User: The target is a STAS domain-containing protein from a Nitrospinota bacterium.
Target sequence: MRIEIKKTGNVTVVELFGNIKTSDDYGLFKDTVDEMLKTGAINIILNCKEVHFINSSGLGRLILASKRVKENGGALKVTNLSDELMELFTFTMLDTKIQIYETEEEALKSFE
Starting nanobody, numbered sequentially along its chain: EVQLVESGGGLVQAGGSLRLSCVASGISVSGRHMAWYRQPPGNERDWVATIARTYTKYADSVKGRFTVSRDNAKNTLYLQMNSLEPEDTATYYCWDIRKQIWGQGTLVTVSS

This is the structural model for those sequences.
């Protein structure tokens, strides 16, 4: 997995590339969230346009990250899910725990 | 502008049936991940059912009694409610998961 970060105002956009399925993927994701929270970046968008697969452990890491961000007074929002990932999110009830938007632009507006 | 408008609520005796409608405008319901929620008087909104691209899912309290469906030609989501119980009394809301929008709700009152 590869991660790219950009900032737009008080929002940090995390672009995820590839799969979330290995211990290295989980470690990279955790370290990225830890660094954002350490620096006060608490309004977070995960852009999943280039994410192809997430296993059950990967979903658990998303839930954990969302809870940690909320505990710090922010929100972690997800965008650009493929149809297959959207079905995975709704089947596992993740959509009741994490706010989902169709596009990065819509998620950015939600933080205004 | 995306709007969801619920209708079909009313007063019904226990054991009765109602069919709720959610008419969408500004989006097509086809293939969209949508849900029904309900808010009992004096309580928070509770998840009732989800309709996804390839499946439907129900809260345990309504399984076997409620059915969610859609009619793409009418751009409408339905909730068929059978074997209604007084505990089903609530305002029922339609929800679009990726637009993060609610309808205005329709009141269902189930008398014993």

Model: All structures and outcomes here are computed predictions, with no measured affinities behind them.

User: What does arginine 32 to glycine do to the binder's affinity for the target?

Model: It sharply lowers predicted affinity. Arg32, in the binder's CDR1 loop, forms a salt bridge with the target's Glu102. Glycine has no side chain to supply that charge, and the variant cannot be placed reliably on the target.

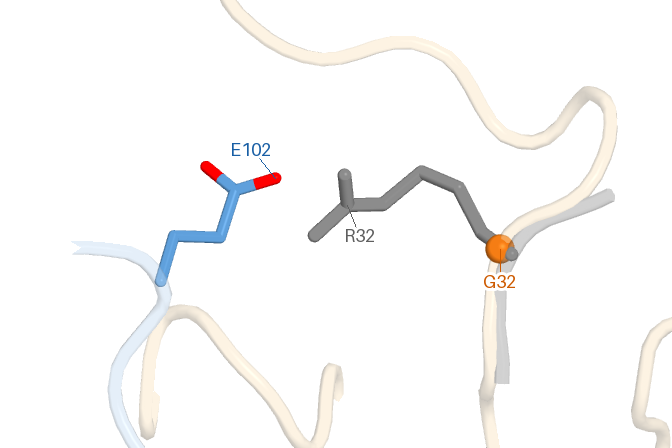
Arginine 32 to glycine near the target's Glu102, with the old side chain gray, the new residue orange and target residues blue. Each close-up shows one of several predicted models, with close polar atoms joined by dashes; a bond that most other predictions lack is treated as absent in the text.

User: Assess whether tyrosine 55 to isoleucine damages binding.

Model: It does; predicted binding suffers. In CDR2, Tyr55 lies against the target's helical Glu87, Thr90 and Phe91, hydrogen bonding to Thr90 and to the backbone of the other two. Isoleucine keeps only nonpolar contact with Thr90 and Phe91. A purely greasy side chain may be a poor neighbour for the charged Glu87.

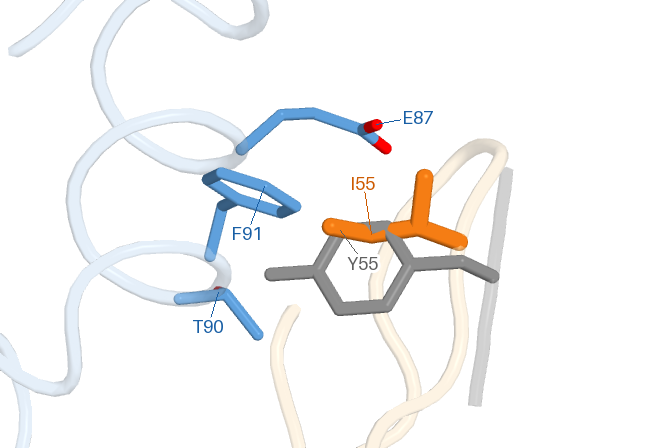
Tyrosine 55 to isoleucine, with the target's Glu87, Thr90 and Phe91.

User: Give me a call on isoleucine 97 to valine: keep, cut, or indifferent?

Model: Cut; modelled binding worsens greatly. Ile97, in CDR3, rests against the target's Met86 and Asp95. The smaller valine retains both and adds the target's Ile100, which the binder's Arg98 stops touching. That modest reshuffle doesn't explain so large a loss.

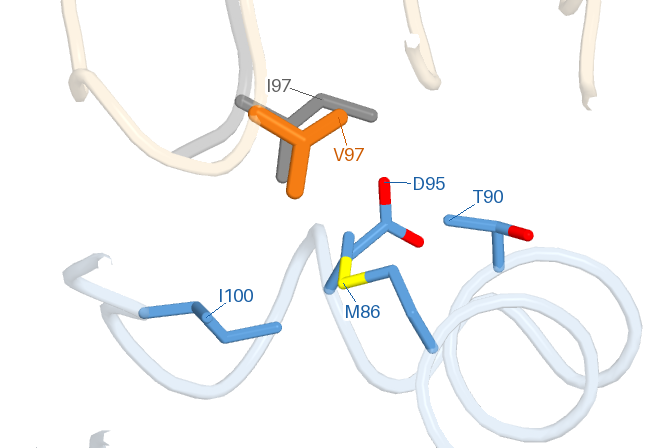
Isoleucine 97 to valine, with the target's Met86, Asp95 and Ile100.

User: Characterise the effect of arginine 32 to histidine.

Model: Strongly unfavourable: predicted binding suffers. The salt bridge to the target's Glu102 disappears, and histidine finds no lasting partner. Shorter and mostly uncharged, it is probably a poor substitute for arginine. Next door, the binder's His33 switches its hydrogen bond from the target's Thr90 to Glu87.

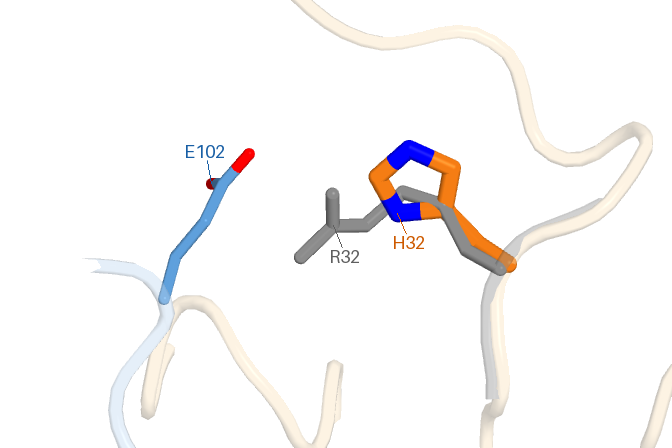
Arginine 32 to histidine, with the target's Glu102.

User: What happens to binding if we go with tyrosine 55 to methionine?

Model: It is expected to get weaker. Methionine still covers the target's Glu87, Thr90 and Phe91 but makes none of tyrosine's hydrogen bonds, and the binder's Arg53 loses its salt bridge to Glu87. As with isoleucine, nonpolar coverage alone seems ill suited here.

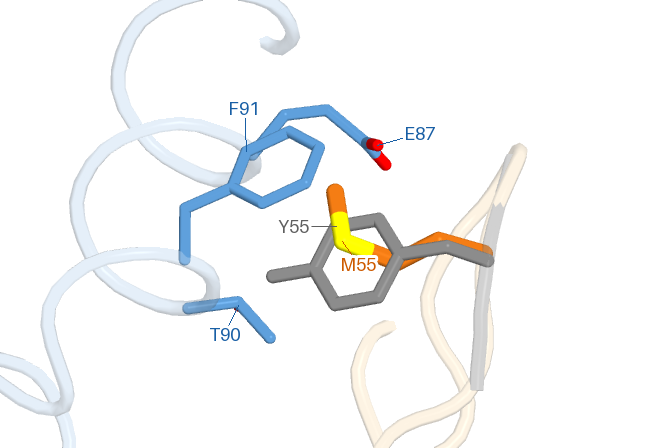
Tyrosine 55 to methionine, with the target's Glu87, Thr90 and Phe91.

User: What does arginine 98 to isoleucine do to affinity?

Model: It lowers predicted affinity a great deal. Arg98, in CDR3, lies along the target's Met86, Ile100 and Glu102, with a backbone-to-backbone hydrogen bond to Glu102. Isoleucine loses that bond and the Ile100 contact, and the binder's Arg32 loses its salt bridge. A short, branched, uncharged side chain may disturb the whole arrangement around Glu102.

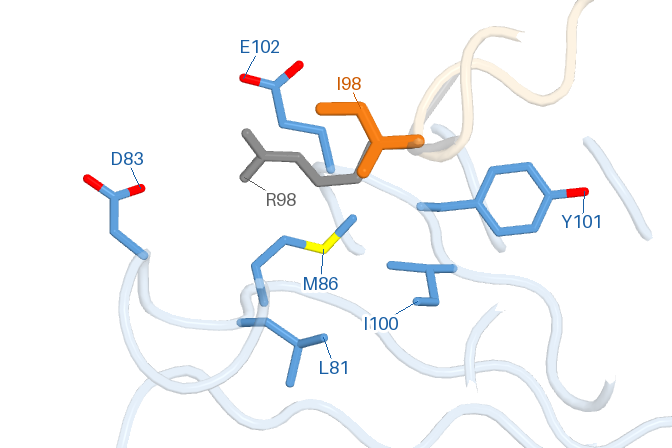
Arginine 98 to isoleucine, with the target's Met86, Ile100 and Glu102.

User: Assess whether isoleucine 97 to lysine damages binding.

Model: It does; computed binding suffers badly. Isoleucine's contacts with the target's Met86 and Asp95 give way to a complex too uncertain to interpret. Lysine could in principle pair with Asp95, but together with valine, this result suggests the site needs isoleucine's particular nonpolar shape.

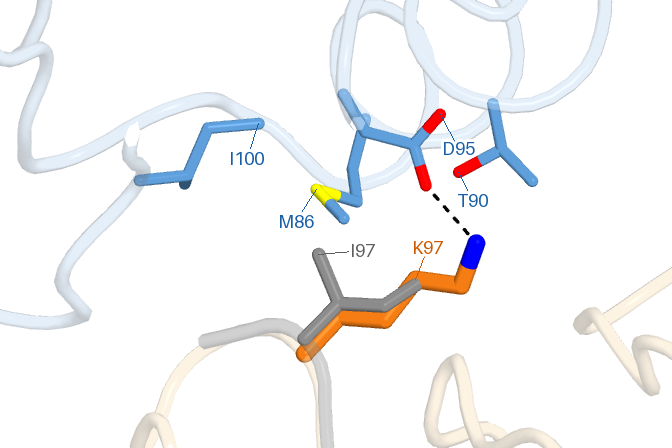
Isoleucine 97 to lysine, with the target's Met86, Thr90, Asp95 and Ile100.

User: Give me a call on arginine 32 to asparagine: keep, cut, or indifferent?

Model: Cut; predicted binding worsens, though less than with glycine or histidine. Asparagine holds no consistent contact with the target, and the binder's His33 loses its hydrogen bond to the target's Thr90. All these replacements give up the long, positive side chain that reaches Glu102, the likely common cause.

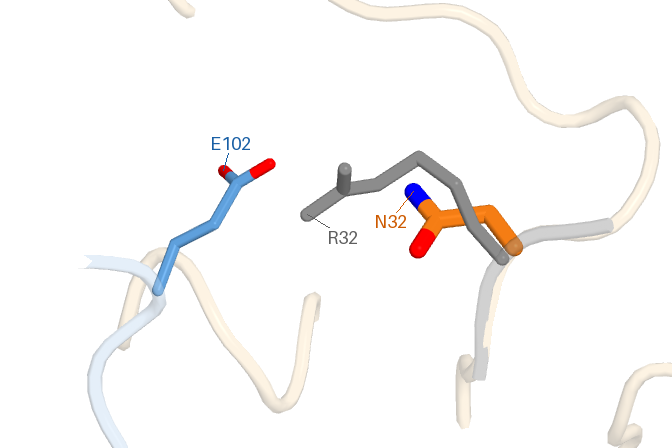
Arginine 32 to asparagine, with the target's Glu102.

User: Characterise the effect of threonine 50 to serine.

Model: Very unfavourable: modelled binding drops steeply. Thr50, in CDR2, only grazes the target's Thr90. Serine, a methyl group smaller, loses that touch, and the binder's Arg98 slips off the target's Ile100. The methyl might support the binder's own shape, since these contacts hardly account for the drop.

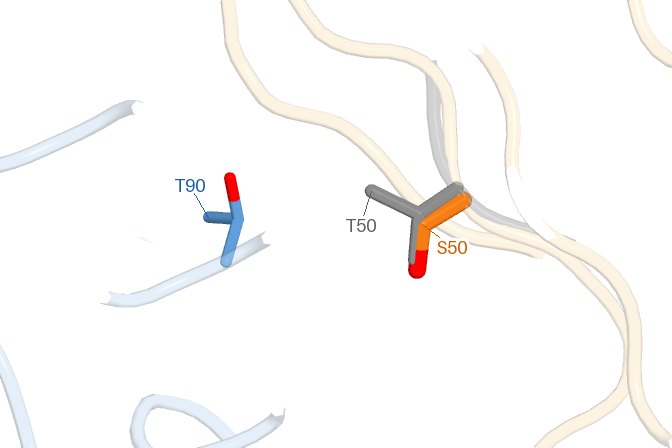
Threonine 50 to serine, with the target's Thr90.

User: What happens if we go with tyrosine 55 to glutamine?

Model: Predicted binding improves, and this becomes the working design. Glutamine gives up tyrosine's hydrogen bonds and touches only the target's Phe91. The binder's Thr50 and Ala52 settle against the target's Thr90, while its Arg53 loses the salt bridge to Glu87. The contacts don't clearly explain the gain, though a polar amide may sit beside Glu87 more comfortably than isoleucine or methionine.

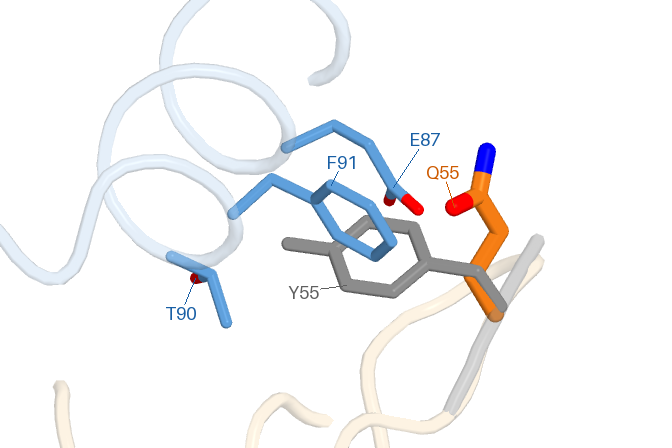
Tyrosine 55 to glutamine, with the target's Glu87, Thr90 and Phe91.

User: With Gln55 in place, what does isoleucine 97 to lysine do to affinity?

Model: Again it lowers predicted affinity sharply. Where isoleucine meets the target's Met86 and Asp95, lysine leaves no trustworthy binding arrangement. A long, charged side chain appears unwelcome here in either background.

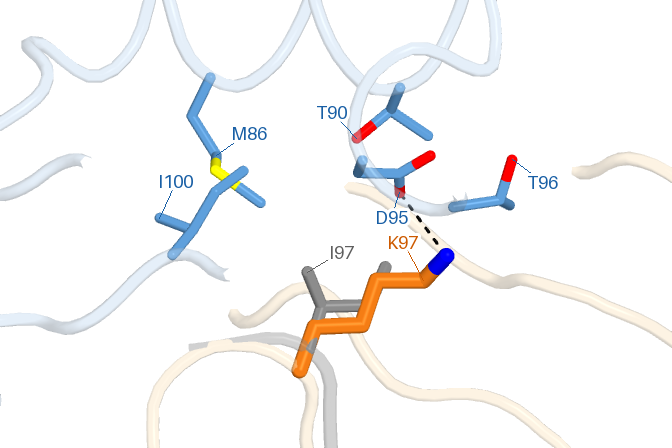
Isoleucine 97 to lysine, with the target's Met86, Asp95, Thr96 and Ile100.

User: Assess whether glutamine 100 to asparagine damages binding.

Model: It does; predicted binding suffers severely. The binder's Gln100, in CDR3, lies against Gln99 and Tyr101 in a target loop. Asparagine keeps Tyr101 and gains a hydrogen bond to the backbone of the target's Ile100, but loses Gln99. With the amide unchanged, the shorter reach may be the problem.

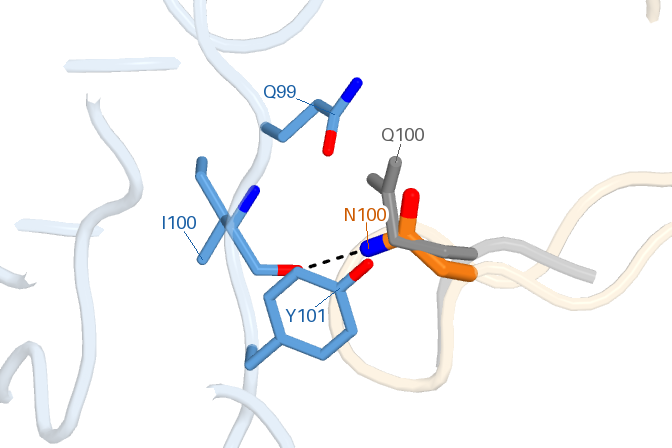
Glutamine 100 to asparagine, with the target's Gln99, Ile100 and Tyr101.

User: Give me a call on glutamine 100 to threonine: keep, cut, or indifferent?

Model: Cut; expected binding is much worse. The complex is no longer modelled with confidence, so nothing can be said about new contacts. Short, branched threonine probably cannot span the target's Gln99 and Tyr101 as glutamine does.

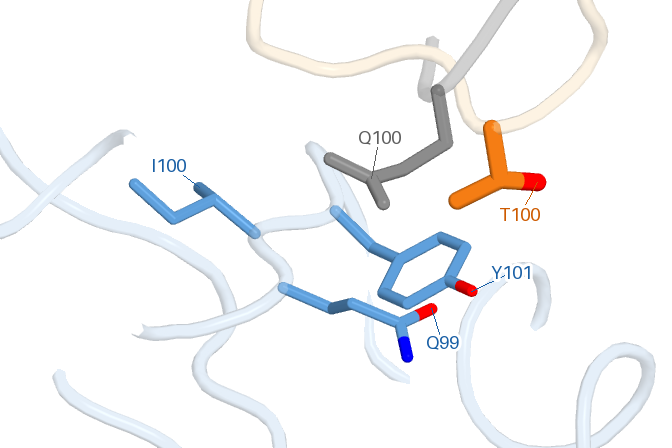
Glutamine 100 to threonine, with the target's Gln99, Ile100 and Tyr101.

User: Characterise the effect of glutamine 100 to methionine.

Model: Highly unfavourable: predicted binding suffers, and no dependable arrangement replaces the contacts with the target's Gln99 and Tyr101. Methionine offers similar length without the amide, while asparagine offers the amide without the length. The inference is that this position needs both.

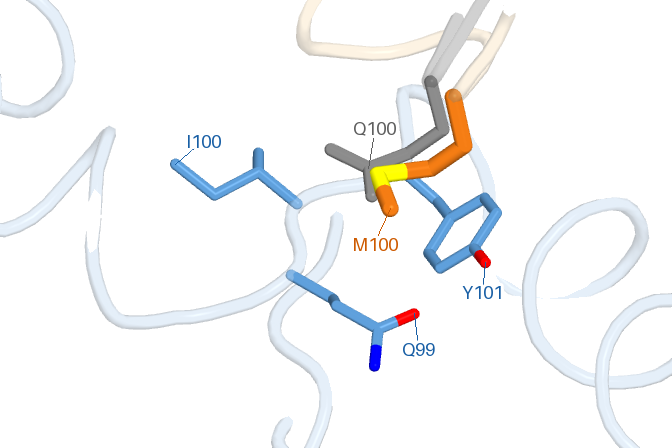
Glutamine 100 to methionine, with the target's Gln99, Ile100 and Tyr101.

User: What happens if we go with histidine 33 to valine?

Model: Nothing really; predicted binding is roughly unchanged, and the working design keeps histidine. His33, in CDR1, touches the target's Met86 and Glu87 and hydrogen bonds to Thr90. Valine makes nonpolar contact with Met86 and Thr90, while the binder's Ala52 shifts from Thr90 toward Glu87 and Phe91. The hydrogen bond therefore looks dispensable.

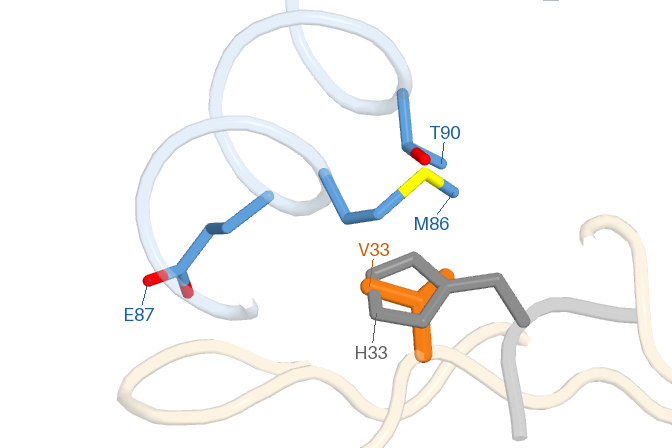
Histidine 33 to valine, with the target's Met86, Glu87 and Thr90.

User: What does histidine 33 to phenylalanine do to affinity?

Model: It raises predicted affinity, so Phe33 joins Gln55 in the working design. Phenylalanine gives up the hydrogen bond to the target's Thr90, keeps Met86 and Glu87, and extends to Asp83. The binder's Arg98 also gains a salt bridge to Asp83 and a hydrogen bond to the backbone of the target's Leu81. The larger ring probably covers this helix better than histidine or valine, and may help position Arg98.

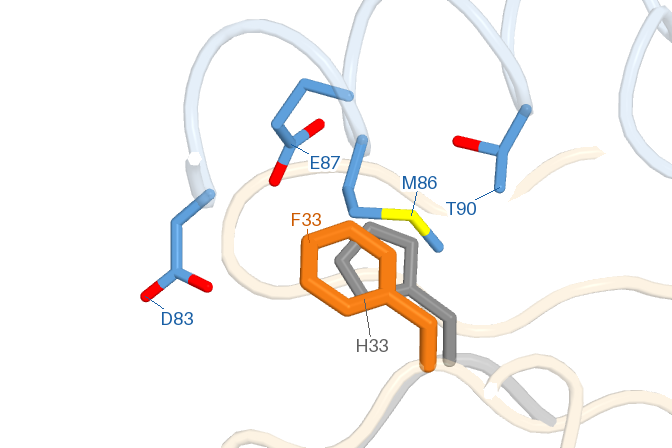
Histidine 33 to phenylalanine, with the target's Asp83, Met86, Glu87 and Thr90.

User: Assess whether alanine 52 to glycine damages binding.

Model: It doesn't; modelled binding is stable, and the edit isn't carried forward. Ala52, in CDR2, merely brushes the target's Glu87 and Thr90, and glycine still brushes Glu87. The methyl group apparently contributes little.

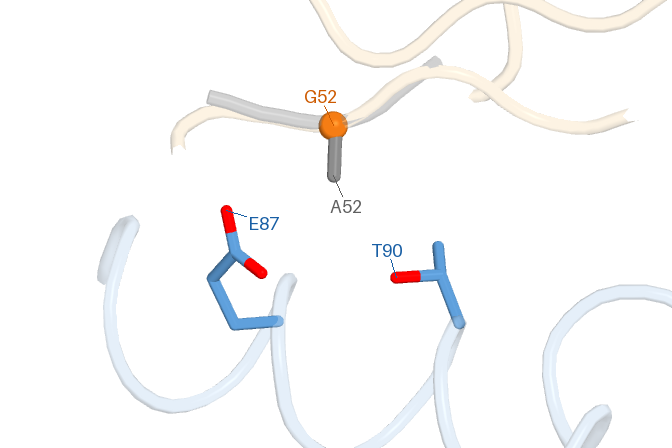
Alanine 52 to glycine, with the target's Glu87 and Thr90.

User: Give me a call on lysine 99 to histidine: keep, cut, or indifferent?

Model: Cut; predicted binding worsens dramatically. The binder's Lys99, in CDR3, forms salt bridges with the target's Glu102 and Glu106. Histidine reaches both, but only through hydrogen bonds. Since the partners stay the same, the missing positive charge is the likely cause.

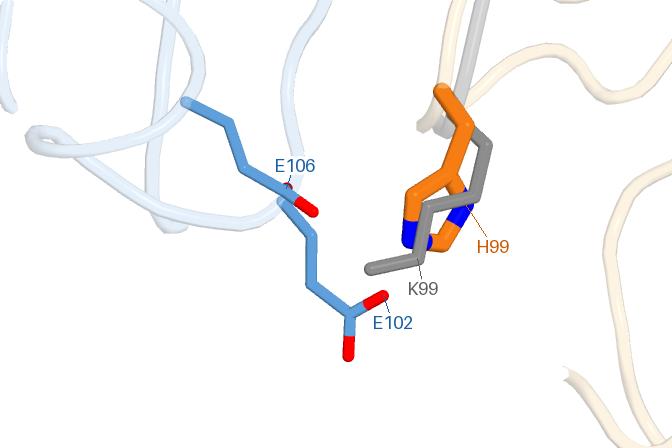
Lysine 99 to histidine, with the target's Glu102 and Glu106.

User: Which design comes out best overall?

Model: The one carrying tyrosine 55 to glutamine and histidine 33 to phenylalanine. It is predicted to bind far better than the start, with a confidently modelled interface.
Final sequence: EVQLVESGGGLVQAGGSLRLSCVASGISVSGRFMAWYRQPPGNERDWVATIARTQTKYADSVKGRFTVSRDNAKNTLYLQMNSLEPEDTATYYCWDIRKQIWGQGTLVTVSS

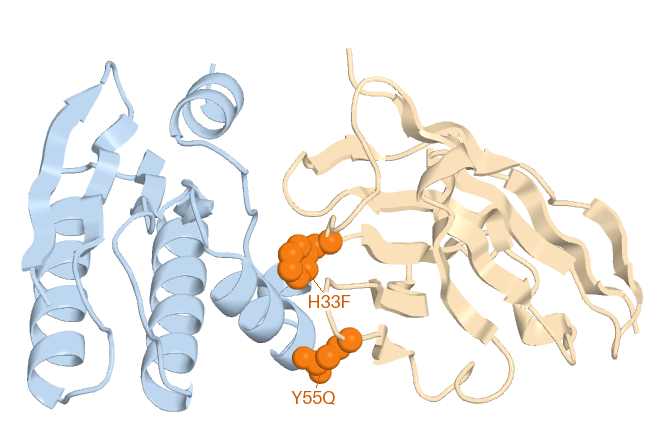
The whole final complex, with the target pale blue, the binder pale orange and side chains that differ from the start as orange spheres.

User: What does this target want from a binder?

Model: The predictions favour long, positive side chains facing its acidic residues. The binder's Arg32 pairs with the target's Glu102, Lys99 with Glu102 and Glu106, and Arg98 with Asp83, while also bonding to the Glu102 backbone. Exact fit seems to matter nearby: isoleucine at binder position 97, against the target's Met86 and Asp95, and glutamine at position 100, beside the target's Tyr101.

Along the target helix from Asp83 to Phe91, they favour phenylalanine at binder position 33, threonine at 50 and glutamine at 55, which in the final model hydrogen bonds to Glu87. Position 52 tolerates alanine or glycine. The binder's Trp47, Arg53, Thr54 and Lys57 also make contact, but no variant tests them.

The predictions argue against removing the positive charge at binder positions 32, 98 or 99, adding one at 97, or putting isoleucine or methionine at 55. They also disfavour trimming positions 50, 97 or 100, where losing even one carbon brings a large computed penalty.